Engineer: The target is a bacterial MerR family transcriptional regulator: MTKQQHRIEITTLCRHYQVERTFFSLLSDIGLIETITIQDSLYVDETDIRLIDKIIRLHRELNINPEGIDVIINLLDRIDDLEQQLTASQNRLGLYENN

The starting binder is a nanobody, with both chains numbered sequentially: QVKLEESGGGLVQAGRSLRLSCAASEHLSSFDVMGWFRQAPGKERESVAVINTSDGRTSYADSVKGRFTISRDNAKKTLYLQMNSLKPEDTAVYYCAAINVFPDIEVSWGQGTQVTVSS

Backbone model:
């Protein structure tokens, strides 16, 4: 499936989390998230919402700067999270299969 | 439930050093991140230093960079914070924290140890 079909506009996230657009620009600049520009609007992939939520909670609840958030969250941890989501989805499918 | 016990705090004159220790009831690699946080009177608790237990990367608050060093001894299940060139603004209760980020954020806190820096 193409990832372009499951995008969320940054302005929606800004309203939901009560943060400025510059927060997401900073996260993109340091490589914690990926954004895409479509017709002058910024979007993120829906699959990154769990990661974005964690980043915002680390920032707000623990008062950790972006460098520290990068130390806490790295590519290997994100891959592990996606693998856990995949495993959960596969287990749900297994409950429906007559094997 | 992990138990975290801080020690090494106290009253110290500006310019001097302290080393904080945090003894954990579990191996440190049981957590994604270990860290030191502090809360001064009337302020929110803030991150001081964190260490990623898987790759050993560290990060520091700007206010302590070059003066504080986080380290660990896995065999002793102990986290350390070496605090050099202490300033009155470093006065706070210092907390050890064990943090899991995946699948959900969970934080275990120690009870804290007071550090008071006099001018």
């Amino acid at each position: 499936m193409t990832k372009q079909q499951h995008r969320i506009e940054i302005t929606t996230l800004c309203r939901h989390y009560q943060v400025e657009r510059t927060f997401f620009s900073l996260l993109s600049d340091i490589g914690l998230i990926e954004t895409i520009t479509i017709q002058d609007s910024l979007y993120v992939d829906e699959t990154d919402i769990r990661l974005i939520d964690k980043i915002i909670r680390l920032h707000r609840e623990l008062n950790i700067n972006p460098e520290g958030i990068d130390v806490i969250i790295n590519l290997l941890d994100r891959i592990d999270d996606l693998e856990q989501q995949l495993t959960a989805s596969q287990n749900r499918l297994g409950l429906y299969e007559n094997n | 439930q992990v138990k975290l016990e801080e020690s090494g705090g106290g009253l110290v004159q500006a310019g001097r050093s302290l080393r904080l220790s945090c003894a954990a009831s579990e191996h440190l690699s049981s957590f994604d991140v270990m860290g030191w946080f502090r809360q001064a009177p009337g302020k929110e608790r803030e991150s001081v230093a964190v260490i990623n237990t898987s790759d050993g990367r560290t990060s520091y608050a700007d206010s302590v960079k070059g003066r504080f060093t986080i380290s660990r001894d896995n065999a002793k299940k102990t986290l350390y914070l070496q605090m050099n060139s202490l300033k009155p603004e470093d006065t706070a209760v210092y907390y050890c924290a064990a943090i899991n980020v995946f699948p959900d954020i969970e934080v275990s806190w120690g009870q804290g140890t007071q550090v008071t820096v006099s001018s």

Analyst: All structures and binding effects here are predicted; none are measured.

Engineer: The first round is D104W, where binder D104 only grazes target R50 and K54. Is this a gain-of-binding variant?

Analyst: No, it is predicted to lose binding. The binder has no reliable placement, so contacts cannot explain why.

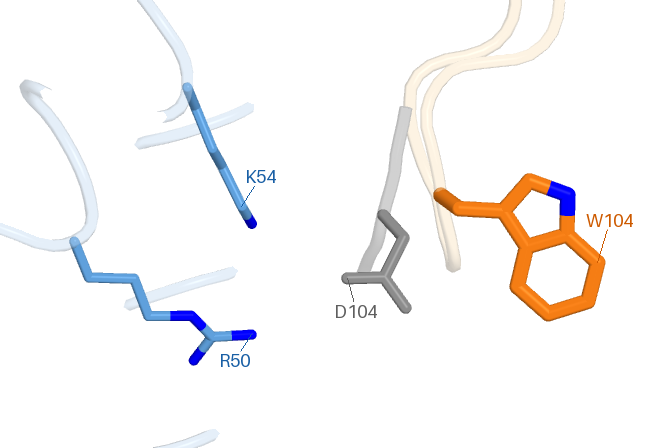
D104W near target R50 and K54, with the old side chain gray, the new one orange and target residues blue. Only one of the repeated predictions is pictured each time, with dashes for its possible hydrogen bonds; only those that persist from model to model count as bonds in the text.

Engineer: Binder S59 rests against target E67 and V71 and hydrogen-bonds to the G68 backbone. What does S59R do?

Analyst: Predicted binding becomes much weaker, with no dependable pose. A long, charged side chain may suit this partly nonpolar patch poorly.

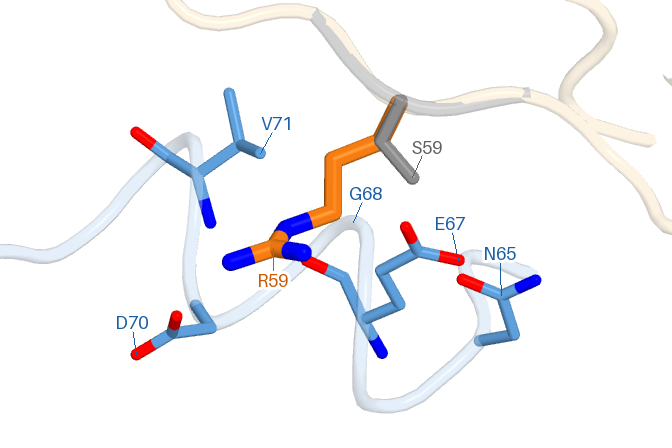
S59R overlaid on the earlier pose, near target E67, G68 and V71.

Engineer: The backbone of binder P103 hydrogen-bonds to target R50 and K54. Does binding survive P103H intact?

Analyst: Yes, it is predicted to stay about level. Histidine only brushes target K54, but new contacts, including a salt bridge from binder D104 to target R57, may compensate. The replacement is not kept.

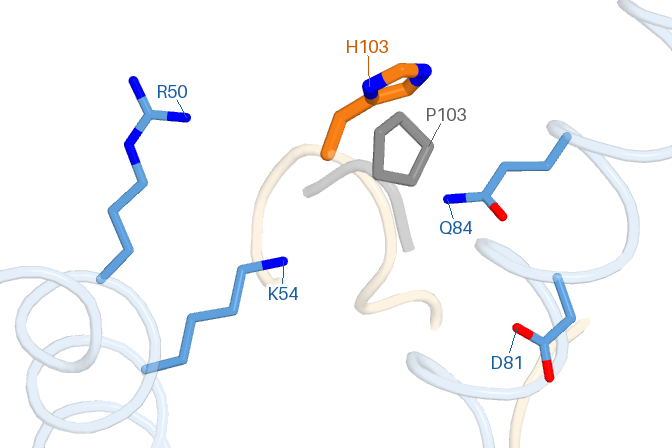
P103H beside target R50 and K54.

Engineer: Binder N52 hydrogen-bonds to the target V71 backbone. Would N52Y impair recognition?

Analyst: Yes, modelled recognition suffers, and the docking becomes uncertain. A rigid ring may not fit so near the target backbone.

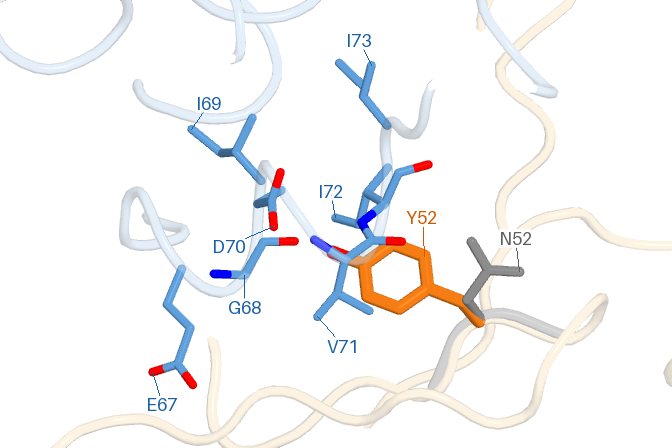
N52Y overlaid on the earlier pose, near target D70, V71 and I72.

Engineer: Back at binder D104, on the fringe of target R50 and K54, does D104I outperform the running best?

Analyst: No, it is predicted to underperform, without a settled pose. Both hydrophobic replacements lose, suggesting this position prefers a polar or acidic residue.

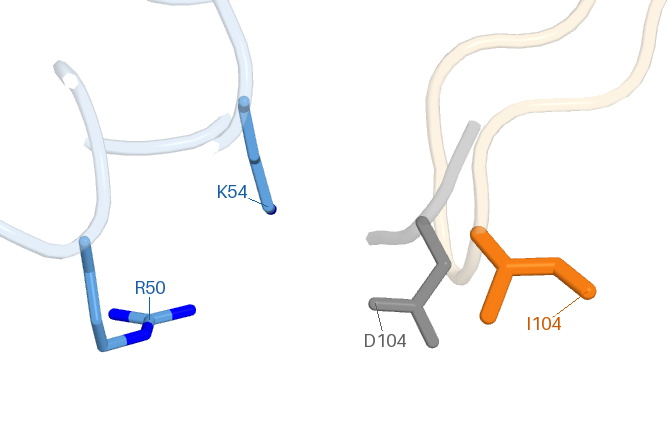
D104I beside target R50 and K54.

Engineer: Binder I105 lies against target K54, R57 and L58. Does I105P count as a gain?

Analyst: No, computed binding drops, and no clear pose emerges. Proline probably sacrifices packing against that helix and may distort the binder's CDR3 loop.

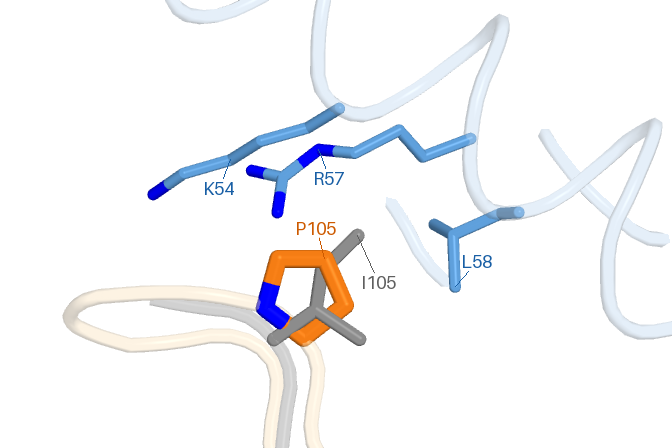
I105P facing target K54, R57 and L58.

Engineer: What consequence does S59Y have, given the serine's contacts with target E67, G68 and V71?

Analyst: Predicted binding becomes stronger, making this the running best. Tyrosine still touches those residues, reaches target I64 and N65, and hydrogen-bonds to N65. Its ring likely covers surface that serine leaves open while still offering a hydroxyl.

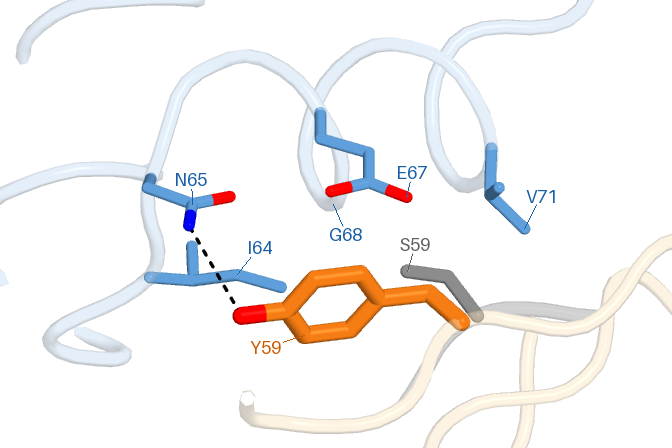
S59Y among target I64, N65, E67, G68 and V71.

Engineer: The backbone of binder V101 hydrogen-bonds to target K54. Does binding hold up under V101S?

Analyst: No, it weakens sharply in the prediction. The pose shifts, serine meets target L76, and binder K65 loses its salt bridge to target E67. Valine may help position the loop in this design.

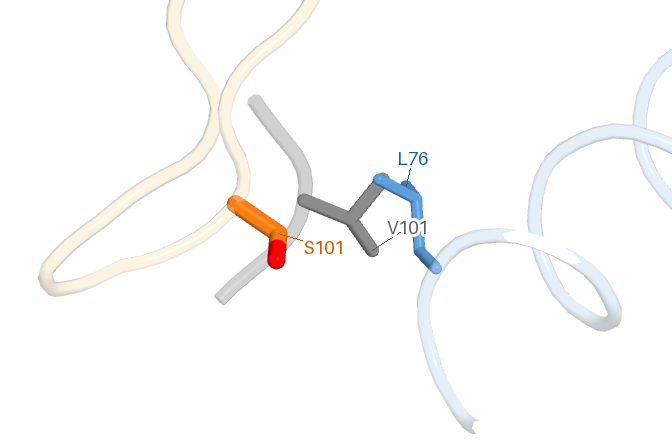
V101S near target L76, with the old binder overlaid on the new pose.

Engineer: Binder I99 sits against target L62. Is it true that I99W would impair recognition?

Analyst: True, predicted recognition is badly impaired. No trustworthy pose remains, though tryptophan may simply be too large for this hydrophobic spot.

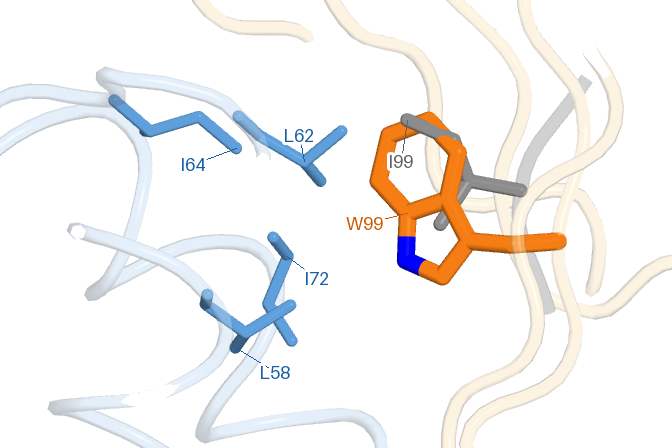
I99W near target L58, L62, I64 and I72.

Engineer: Binder R57 forms a salt bridge and a hydrogen bond with target D70 and touches V71. Binder F102 contacts target K54, I73, D77, R78 and D81. Does R57S/F102Y outperform the running best?

Analyst: No, it is predicted to fall far behind. Serine loses the bonds to target D70, and tyrosine only skims target K54, I79 and E83. Either replacement could be responsible.

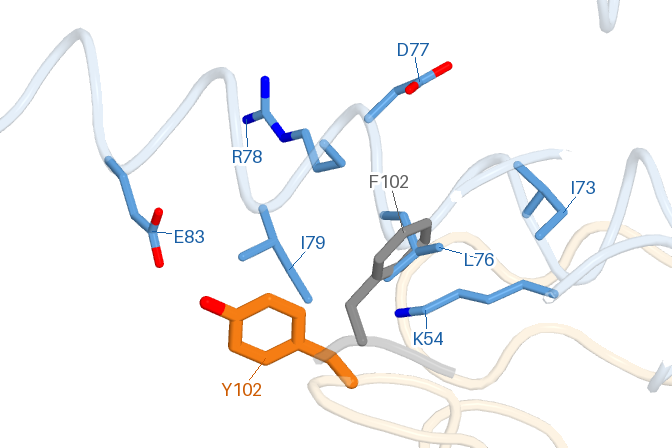
F102Y near target K54, D77, I79 and E83.

Engineer: Binder V33 contacts target I72, while binder V107 just reaches target E61 and L62. Is V33A/V107T a gain-of-binding variant?

Analyst: Yes, it gains predicted binding, and both replacements join S59Y in the running best. Their own contacts stay alike, but binder V50 and I99 now meet target I72, and binder N52 leans on target V71. Alanine may allow a closer approach, although neither replacement is tested alone.

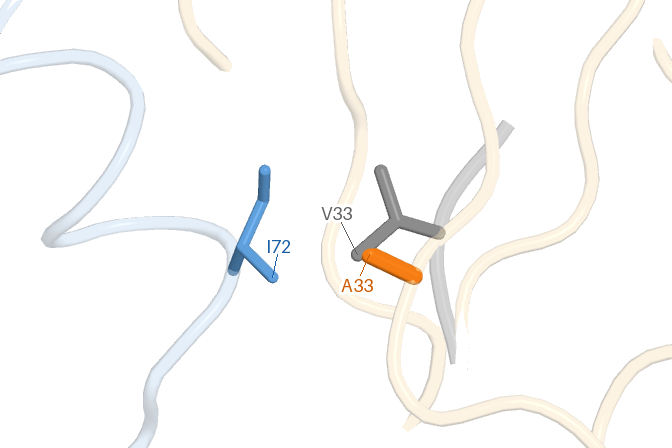
V33A beside target I72.

Engineer: Binder Y59 covers target I64, N65, E67, G68 and V71. What does Y59V do to binding?

Analyst: Computed binding becomes weaker. Valine loses target I64 and N65, including the hydrogen bond, probably because it is too short and has no hydroxyl.

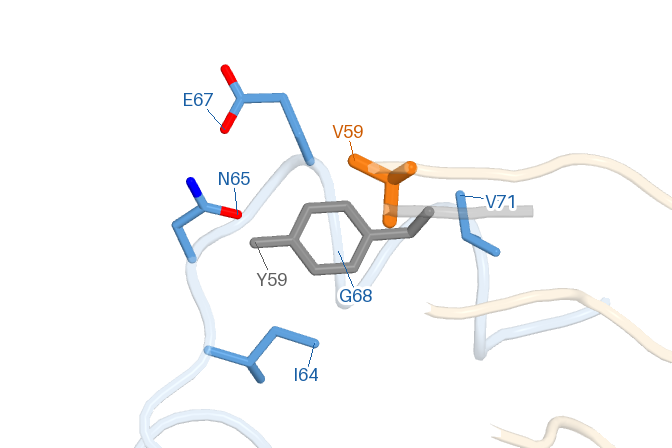
Y59V among target I64, N65, E67, G68 and V71.

Engineer: Binder N52 touches target V71 and bonds to its backbone. Does binding survive N52R?

Analyst: Yes, predicted binding is about unchanged, and N52 stays. Arginine touches target N74 and hydrogen-bonds to the target D70 backbone, while binder R57 loses its own bond to that backbone. This looks like an even trade, perhaps possible because arginine is more flexible than tyrosine.

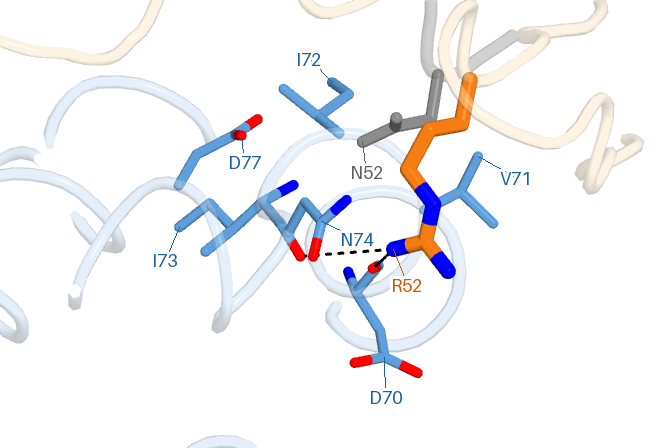
N52R near target D70, V71 and N74.

Engineer: Binder V101 now touches target L58 besides its backbone bond to target K54. Would V101S impair recognition in this background?

Analyst: No, recognition is predicted to improve, and this becomes the running best. Serine keeps the K54 bond and adds hydrogen bonds to target D77 and the N74 backbone. Binder D32 also bonds to target N74. Only V33A/V107T distinguishes this from the earlier V101S round, so that pair apparently lets serine reach these polar partners.

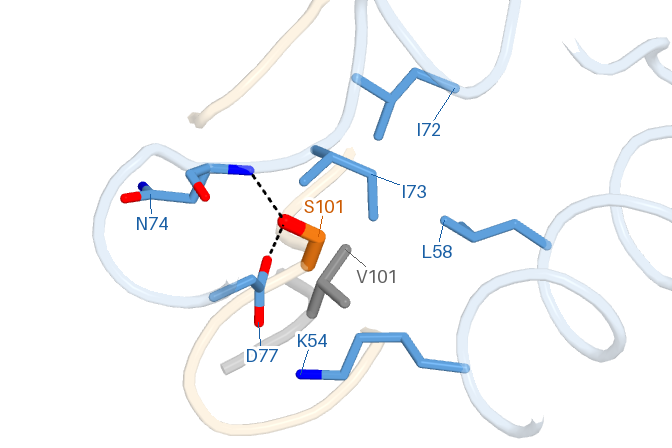
V101S near target K54, N74 and D77.

Engineer: Binder Y59 hydrogen-bonds to target N65 and packs against the surrounding patch. Does Y59F outperform the running best?

Analyst: No, it underperforms in the prediction. Phenylalanine touches the same residues but loses that bond, and binder S101 and F102 lose contacts with target N74. The hydroxyl seems to matter as well as the ring.

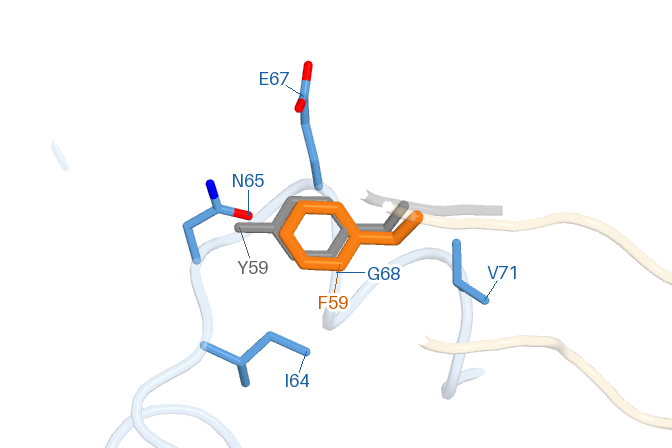
Y59F among target I64, N65, E67, G68 and V71.

Engineer: Binder Y59 covers that same patch, and binder F102 now rests on target N74, L76 and D77. Should Y59S/F102R be considered a gain?

Analyst: No, a large loss of binding is predicted. Serine retains only target V71, and arginine finds no lasting partner. Losing both rings probably strips away packing, though their shares cannot be separated.

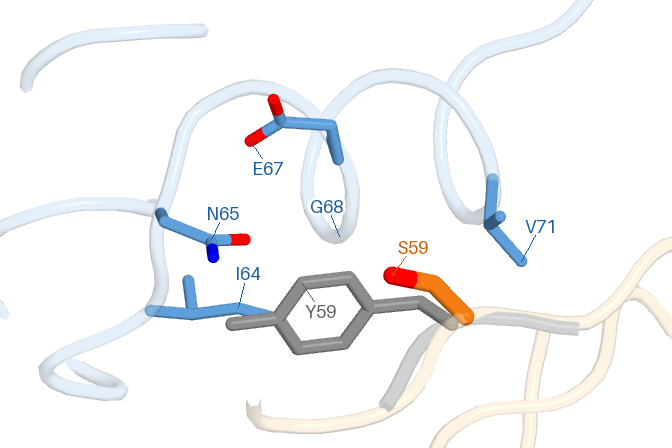
Y59S near target I64, N65 and V71.

Engineer: Binder T58 hardly meets target V71, and binder F102 lies on target N74, L76 and D77. What follows from T58E/F102L?

Analyst: Modelled binding becomes weaker. Glutamate remains peripheral, leucine keeps only target L76, and binder D32 lets go of target N74. Leucine's smaller surface may be the cause, but the added charge could also contribute.

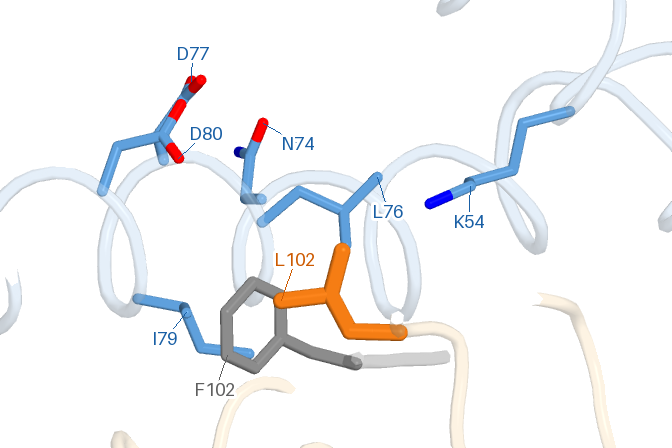
F102L near target N74, L76 and D77.

Engineer: Binder D32 touches target N74 and hydrogen-bonds to it. Does binding come through D32I intact?

Analyst: No, it is expected to weaken. Isoleucine still touches target N74 but cannot make the bond, and binder S101 and F102 lose their contacts there. Aspartate likely supports a small polar network.

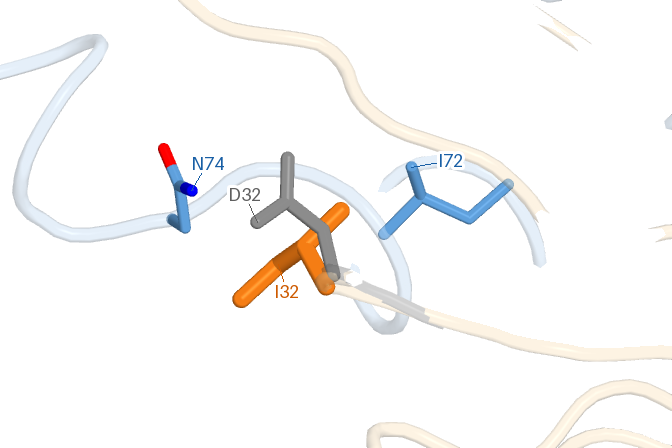
D32I beside target I72 and N74.

Engineer: Binder Y59 bonds to target N65, and binder S101 to target K54, N74 and D77. Would Y59T/S101N impair recognition?

Analyst: Yes, predicted recognition is severely impaired, with no credible pose to inspect. Threonine may lack tyrosine's reach and asparagine may crowd serine's site, but neither effect is isolated.

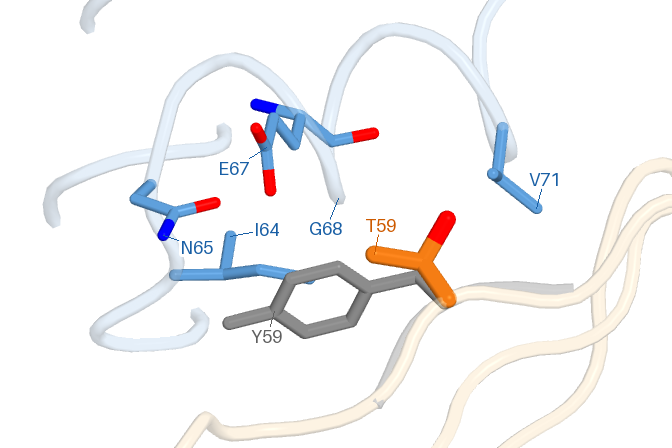
Y59T overlaid on the earlier pose, near target I64, N65 and V71.

Engineer: Which design is best overall?

Analyst: The V33A/S59Y/V101S/V107T variant, which has a confidently modelled interface and is predicted to bind far better than the start: QVKLEESGGGLVQAGRSLRLSCAASEHLSSFDAMGWFRQAPGKERESVAVINTSDGRTYYADSVKGRFTISRDNAKKTLYLQMNSLKPEDTAVYYCAAINSFPDIETSWGQGTQVTVSS

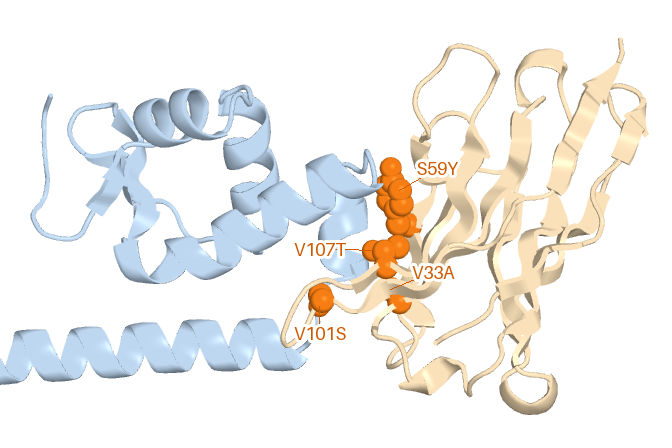
The final complex, with the target pale blue, the binder pale orange and the changed side chains as orange spheres.

Engineer: What does this target want from a binder?

Analyst: The predictions favor close hydrophobic packing bordered by specific polar bonds. Binder F37, I99 and W109 meet target L62, binder A33 and V50 meet target I72, and binder I105 lies against target L58. Binder position 59 does best with tyrosine, which supplies both a broad ring and a hydrogen bond to target N65.

Around target N74 and D77, they favor the binder's aspartate at 32, phenylalanine at 102 and serine at 101, the serine only alongside V33A/V107T. The salt bridge from binder R57 to target D70 also looks worth keeping, though the evidence for it and for F102 comes from paired replacements.

On the binder, the predictions disfavor bulky rings at 52 and 99, arginine at 59, proline at 105, and hydrophobic residues in place of the aspartates at 32 and 104.